Editing a nanobody against bacterial shikimate kinase

The target is bacterial shikimate kinase: MAESTASIRRHVALVGLMGVGKTAVGATLSRRTGRRHVDLDRAVAQLAGRSIGVIFHEGGETGFRDLEARCLALQLAVEDPIVMSTGGGVLGREENRLALADATVVWLQATTATLVARLGDGSGRPLLAGGDPVVVLERLAAEREPAYGAVADLVVDTDGLTLDEVADAVLGALPEIQPVGGAR

The starting nanobody, numbered sequentially along its chain: QVQLQESGGGLVQAGGSLRLSCAASGSISSRDTMGWYRQAPGKEREFVATIFNVGYTFYADSVKGRFTISRDNAKNTVYLQMNSLKPEDTAVYYCAVNRRLRVSRGAEADYWGQGTQVTVSS

This is the structural model for those sequences.
Amino acid sequence: MAESTASIRRHVALVGLMGVGKTAVGATLSRRTGRRHVDLDRAVAQLAGRSIGVIFHEGGETGFRDLEARCLALQLAVEDPIVMSTGGGVLGREENRLALADATVVWLQATTATLVARLGDGSGRPLLAGGDPVVVLERLAAEREPAYGAVADLVVDTDGLTLDEVADAVLGALPEIQPVGGAR
Amino acid sequence: QVQLQESGGGLVQAGGSLRLSCAASGSISSRDTMGWYRQAPGKEREFVATIFNVGYTFYADSVKGRFTISRDNAKNTVYLQMNSLKPEDTAVYYCAVNRRLRVSRGAEADYWGQGTQVTVSS
């Protein structure tokens, strides 16, 4: 009888610090592969019915992380493969690291200088509020990058690369995420 | 552990060609990245080219169109064909392995060869 010749189709998750371009890369990969793009922070806001800023104000970081973990699990349960742009702190919880173990994880890297330039003034980002963005981003990098490195299947250093070059690298390095029929 | 042995360097006149080889011994998996880097006298080591098991290649802008990286997965050997050589290509060329798939213009690797000298005379 016919045997499956298809490789296991996994969700793709983009991880990395805020400002690295996870949403823009995710949207670009979605257009090129036909996969649906999920922005996890947007999905959290939709699940809660309120903005990320309000979620932090009312429930603090713990309240946001509870919603984030719930939303991550829901999005990953979908059978059709997606491209997900995750929040910069998503790997802080072990349950999220375990949930992403079955996904293909791409770590998008950038220097702090590049991140600051891409974020602008940081408005709407609770973790940047009231502080020097360079100091905050350096602290977050030290806290978070070991986890990104531990889970990543592919690392792309985005310094000096255009959005199209980053997407080209991801698609070239992970040919299994190419469209499966009907994609634009 | 991985051990890397480069060969094929030498002296060549500007406009000439050389082909570098690098044989890897030890464990190499399909999730490892192989590449070439170079260090000119008095300068920092810089990225030249990288190649993945699936055939994806990425080049420094300064060598694109002139250099071609390739690999023979059965022999765990990576090659660098260098055409239209210029005096500024003079450097020690290093083979390298990263234990993950990585695309970067930075000179970072988990294992390095001892290097082979390329000298391009004007």

All structures and binding effects described here are computed predictions, and none has been measured.

1. The first variant is R100Q. The nanobody's Arg100, in CDR3, hydrogen-bonds to the backbone of target Gly149 and rests against that residue and Val155. Predicted binding is about unchanged, so the starting design remains the running best. Gln100 keeps only the Val155 contact, while binder Val54 settles against target Ala173, which may offset the loss.

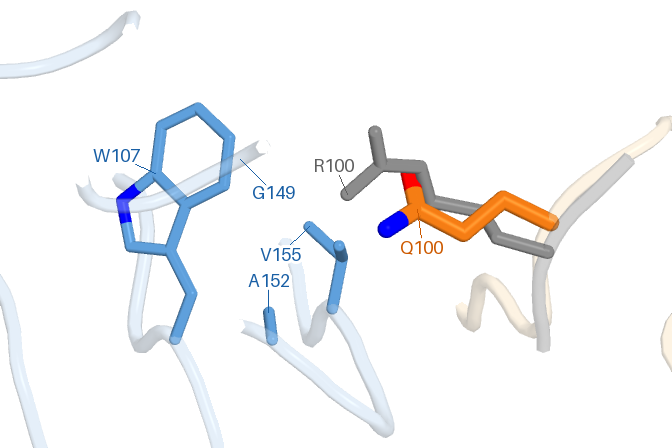
R100Q near target Trp107, Gly149, Ala152 and Val155, with the old side chain gray, the new one orange and the target's residues blue. These views use one predicted model apiece and draw its polar contacts as dashes; the text follows the consensus of the predictions, so the two can differ.

2. R105Y replaces a CDR3 arginine that lies against target Leu161. The modelled interaction gets much weaker. No reliable binding pose emerges, perhaps because a rigid ring cannot follow the surface as arginine's flexible chain does.

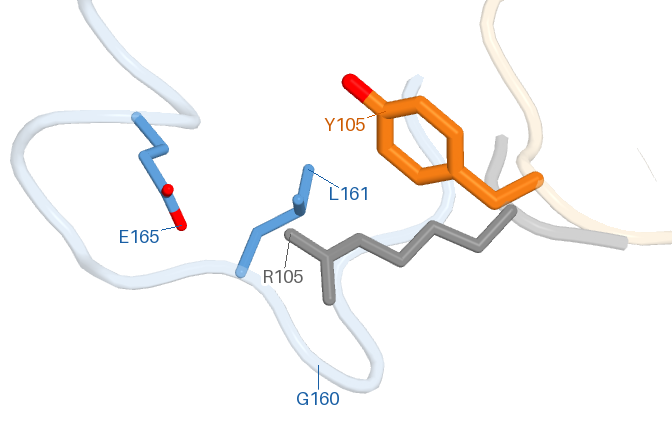
R105Y, overlaid on the earlier design's pose, with target Gly160, Leu161 and Glu165.

3. In CDR3, Arg102 hydrogen-bonds to target Gln109 and leans on Val155, and R102G removes its side chain. This variant ranks far lower and cannot be placed with confidence. Glycine can supply neither side-chain contact, and it probably loosens a loop whose neighboring residues pair with the target's backbone.

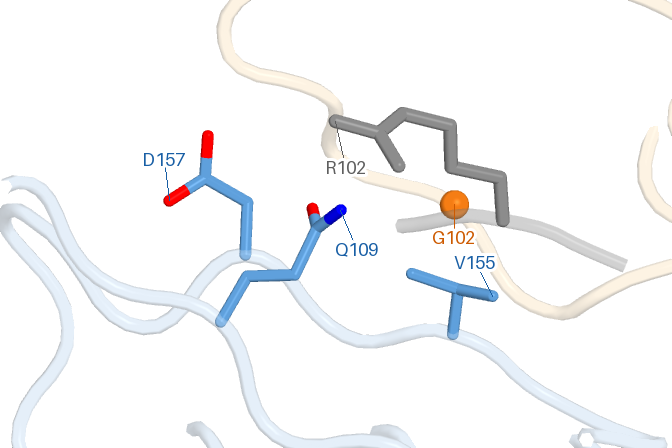
R102G with target Gln109, Val155 and Asp157.

4. V54Y+R100W puts aromatic rings at two sites. Val54, in CDR2, only grazes target Gly172, Ala173 and Pro175, while Arg100 holds Gly149 and Val155. The pair is predicted to impair binding. Tyr54 meets Ala173 and hydrogen-bonds to its backbone, and Trp100 lies against target Trp107, Gly149 and Val155. However, the hydrogen bond to Gly149 is gone and binder Tyr56 leaves target Ala169. These losses may outweigh the gains, though neither edit can be blamed separately.

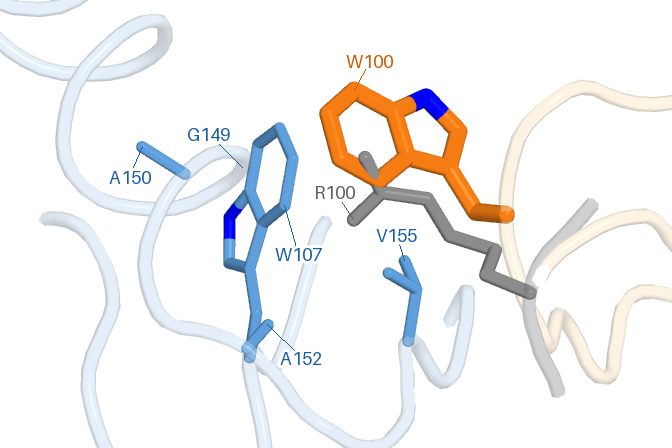
R100W with target Trp107, Gly149, Ala150, Ala152 and Val155.

5. R100Y+S104M changes Arg100, the partner of target Gly149 and Val155, along with CDR3's Ser104, which touches and hydrogen-bonds to target Asp157. Together they are predicted to destabilize the complex greatly. The pose is too uncertain to read. Methionine lacks the hydroxyl that suits an aspartate, but the tyrosine could also be responsible.

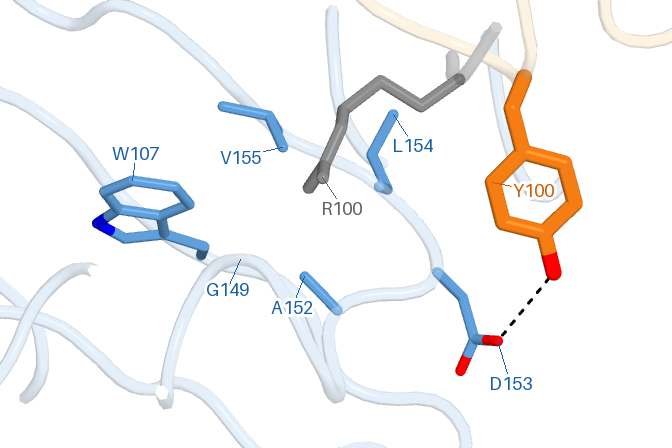
R100Y with target Trp107, Gly149 and Ala152 through Val155.

6. Next comes L101F. Leu101, in CDR3, sits against target Leu154 and forms a backbone-to-backbone hydrogen bond with Val155, as neighboring strands do in a sheet. The variant ranks much lower, with no dependable pose. Phenylalanine is also hydrophobic, so the likely difficulty is fitting a larger, flat side chain beside the paired backbones.

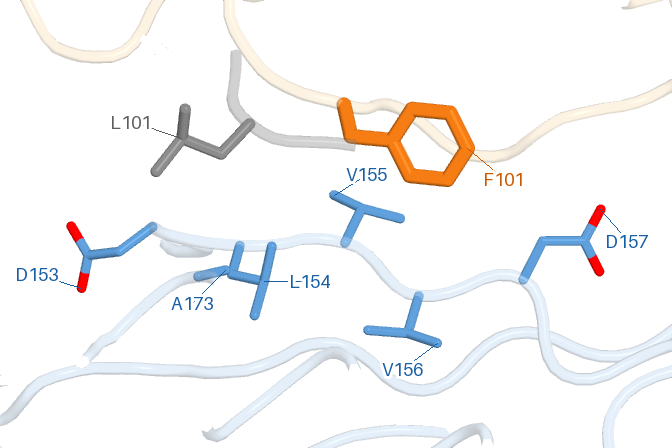
L101F, overlaid on the earlier design's pose, with target Asp153 through Asp157 and Ala173.

7. Y56V+R100W combines the Arg100 replacement from variant 4 with an edit to CDR2's Tyr56, which covers Ala169 and Gly172 on a target helix. The modelled interaction becomes far weaker, and its geometry is unresolved. Such small residues leave a flat patch that a ring can cover and valine may not reach, although the accompanying tryptophan keeps this from being a clean test.

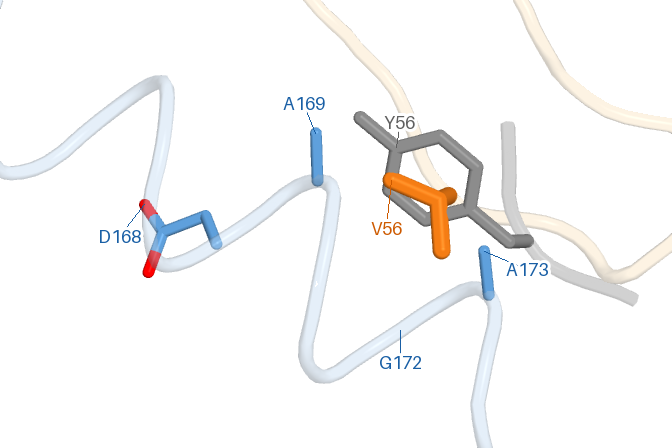
Y56V with target Asp168, Ala169, Gly172 and Ala173.

8. F52L+R100S shortens two side chains. Phe52, in CDR2, spans target Leu154 and Ala173, and Arg100 reaches Gly149 and Val155. The edits are predicted to impair binding severely. With no trustworthy pose, lost contact at either site, or both, is a plausible cause.

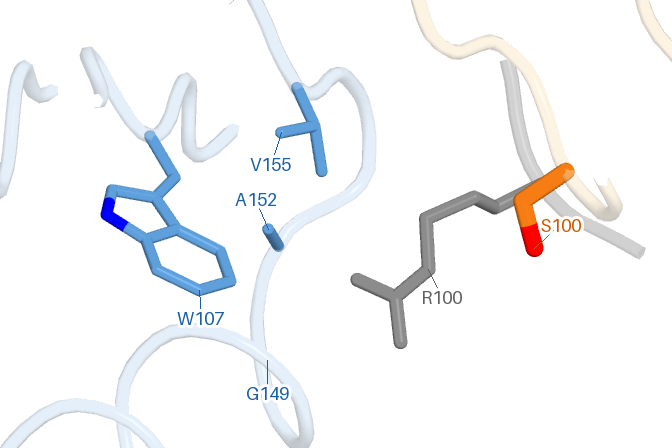
R100S with target Trp107, Gly149, Ala152 and Val155.

9. L101V tries a smaller residue where binder Leu101 meets target Leu154 and pairs with Val155. It ranks far below the running best and finds no convincing pose. Valine is shorter and branches closer to the backbone. Taken with variant 6, this suggests that the site needs leucine's particular shape as well as its hydrophobicity.

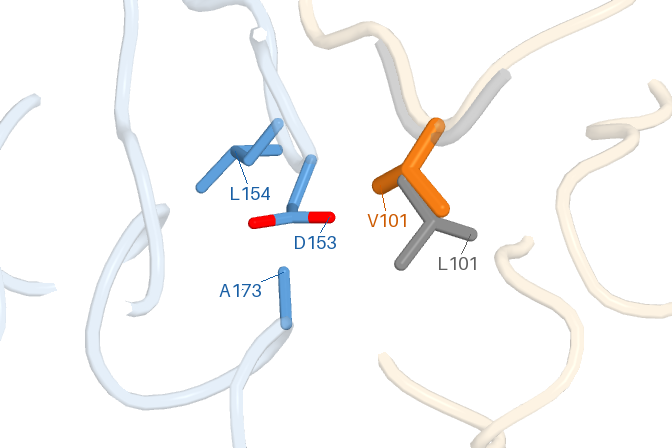
L101V with target Asp153, Leu154 and Ala173.

10. R31K+N53Y alters Arg31 in CDR1 and Asn53 in CDR2, neither of which steadily touches the target. The modelled interaction gets stronger, and this variant becomes the running best. Lys31 and Tyr53 make no lasting contact either, so their contacts do not explain the gain. An effect on loop shape is possible, but it cannot be assigned to either edit.

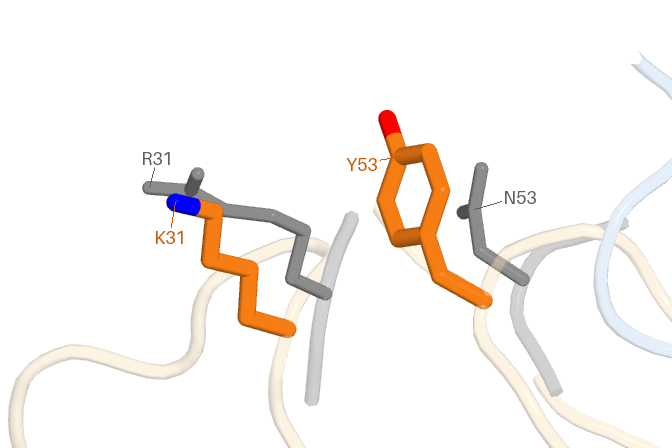
R31K+N53Y, with no target residue close enough to be drawn.

11. On the new running best, F52L alone replaces the ring that bridges target Leu154 and Ala173. This is predicted to destabilize the complex sharply. Leu52 keeps Ala173 but loses Leu154, and a salt bridge that the running best has between binder Arg102 and target Asp157 also disappears. Phenylalanine's reach seems necessary to join the target's strand and helix, which could also account for variant 8.

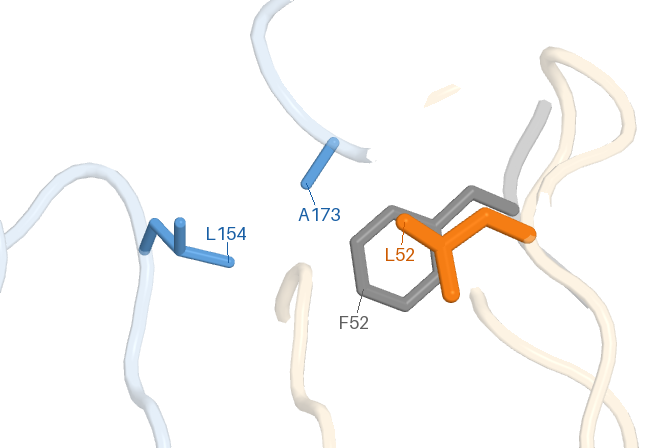
F52L with target Leu154 and Ala173.

12. F52Q+L101T makes two hydrophobic binder residues polar. Both touch target Leu154, with Phe52 also meeting Ala173 and Leu101 pairing with Val155. The variant ranks far lower, and no pose is well supported. Polar groups probably pay to shed water on this nonpolar patch and get little back, though each edit's share is unknown.

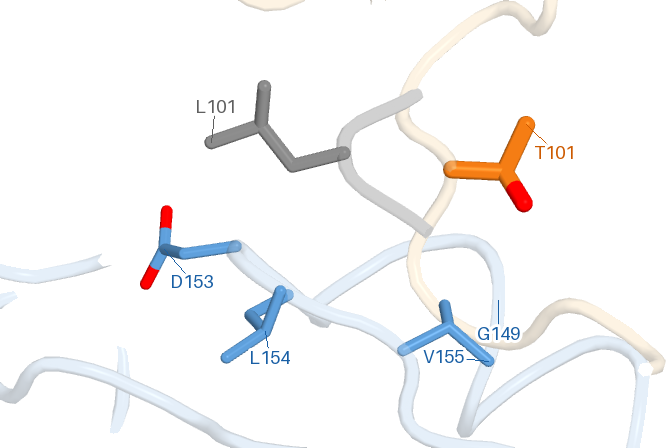
L101T, overlaid on the earlier design's pose, with target Gly149, Asp153, Leu154 and Val155.

13. L101H+V103T edits both CDR3 residues that pair with the target's strand. Leu101 contacts Leu154 and bonds to Val155, while Val103 makes backbone hydrogen bonds with Val155 and Asp157 and touches Ala169. The modelled interaction weakens greatly, leaving the placement in doubt. Both replacements could keep the backbone bonds in principle, so added polarity or histidine's shape is the likelier problem.

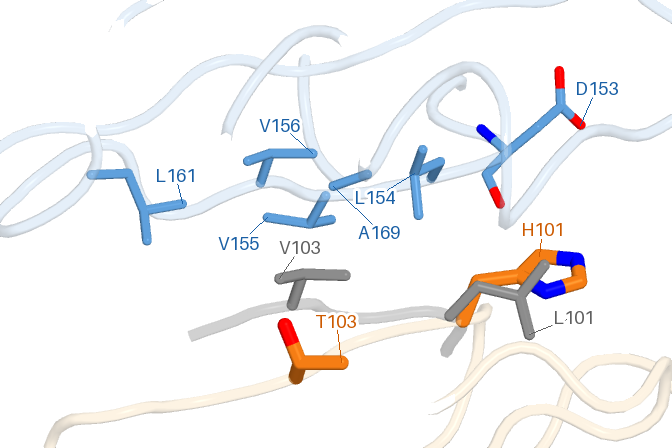
L101H+V103T, overlaid on the earlier design's pose, with target Asp153 through Val156, Leu161 and Ala169.

14. R105L replaces an arginine that, in the running best, both lies on target Leu161 and forms a salt bridge with Glu165. The edit is predicted to impair binding heavily, and the model settles on no clear pose. Leucine might suit Leu161, but like the tyrosine of variant 2, it lacks the long, positively charged chain that can reach the glutamate.

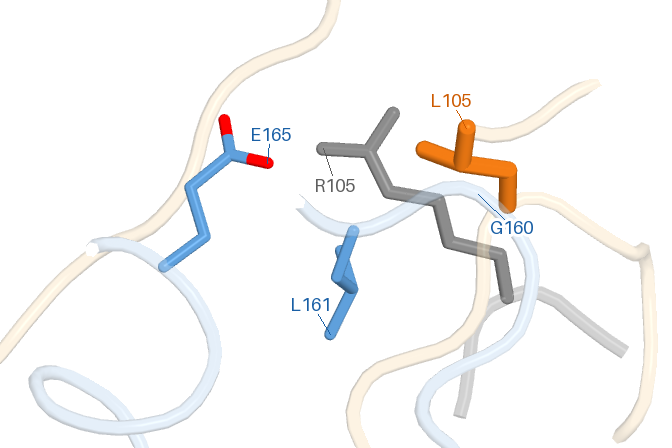
R105L with target Gly160, Leu161 and Glu165.

15. V54T swaps a methyl for a hydroxyl where binder Val54 brushes target Gly172, Ala173 and Pro175. It is predicted to stabilize the complex and is carried forward as the running best. Thr54 hydrogen-bonds to the backbone of Gly172 and nestles against Pro175, although binder Tyr56 loses a contact with target Ala173 and the Arg102 salt bridge to target Asp157 lapses. Backbone carbonyls at a helix end often lack partners, and threonine probably satisfies one without the bulk of the tyrosine in variant 4.

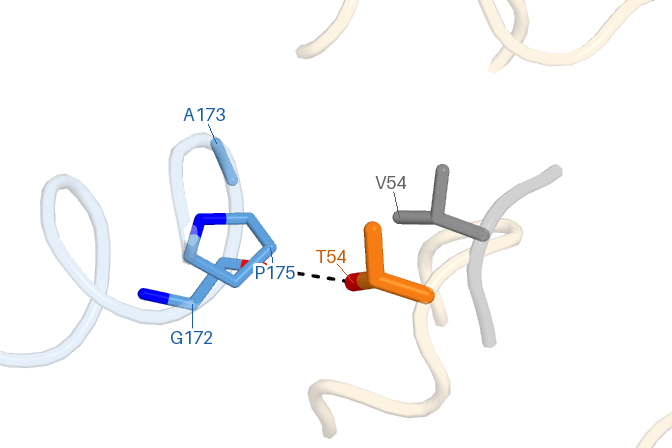
V54T with target Gly172, Ala173 and Pro175.

16. G106R+A107V enlarges two CDR3 residues that have no consistent contact with the target. The variant ranks about level with the running best and is not kept. Arg106 forms a salt bridge with target Asp157, while Val107 stays clear. The bridge may only repay the cost of ordering and desolvating the arginine.

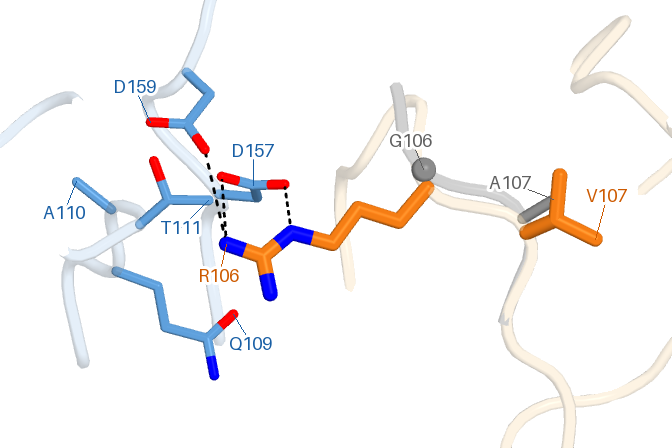
G106R+A107V with target Gln109, Ala110, Thr111, Asp157 and Asp159.

17. R100Q is tried again, now in a design where Arg100 hydrogen-bonds to the backbone of target Gly149 and touches Gly149, Asp153 and Val155. Here the modelled interaction gets much weaker. Gln100 hydrogen-bonds to the backbones of Gly149 and Ala152, touches Val155 and takes over the backbone pairing with it from binder Leu101. Binder Phe52 also slides off target Leu154 and onto Gly172. The new bonds seem to come at the expense of the central fit, and the contrast with variant 1 shows that an edit's effect can depend on the rest of the design.

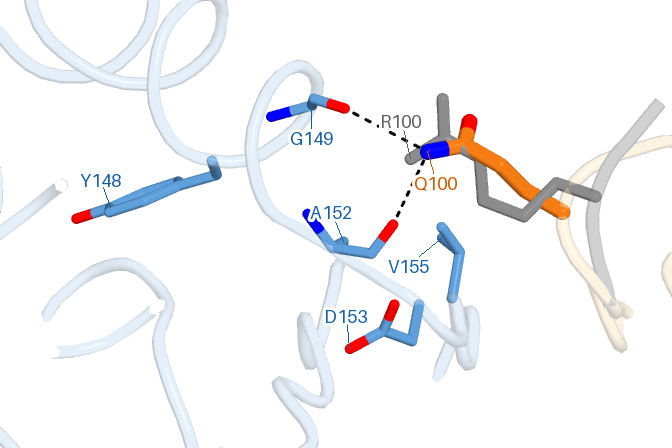
R100Q with target Tyr148, Gly149, Ala152, Asp153 and Val155.

The best design overall is variant 15, which carries R31K+N53Y+V54T and ranks far higher than the start, with a confidently predicted interface: QVQLQESGGGLVQAGGSLRLSCAASGSISSKDTMGWYRQAPGKEREFVATIFYTGYTFYADSVKGRFTISRDNAKNTVYLQMNSLKPEDTAVYYCAVNRRLRVSRGAEADYWGQGTQVTVSS

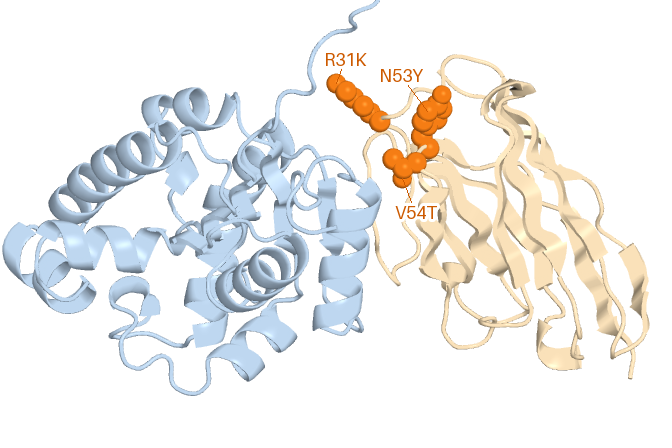
The whole final complex, with the target pale blue, the binder pale orange and the side chains that differ from the start as orange spheres.

The predictions favor a binder whose CDR3 runs along the target's strand, pairing its backbone with Val155 and Asp157 through positions 101 and 103. Leucine at 101 and phenylalanine at 52 cover the hydrophobic patch of target Leu154 and Ala173. Binder Val103 and Tyr56 meet the helix at Ala169, and Phe58 lies on target Leu161 and Glu165.

Around this core, the favored side chains can make polar contacts. Binder Arg100 reaches the backbone of target Gly149, Arg102 reaches Gln109, and Arg105 combines contact with Leu161, a hydrogen bond to the Gly160 backbone and a salt bridge to Glu165. Small hydroxyl residues fit at 104, against target Asp157, and at 54, against the Gly172 backbone. The evidence for Tyr56, Val103 and Ser104 comes only from paired edits, as does the benefit of Lys31 and Tyr53. Framework Asp61 sits near the like-charged target Glu165, a possible repulsion that remains untested.

The predictions argue against resizing the side chains at 52 and 101, making the hydrophobic core polar, or giving up the arginines at 100, 102 and 105. An added hydrogen bond or salt bridge appears useful only when the strand pairing and the packing around target Leu154 survive, and even then it may bring no gain.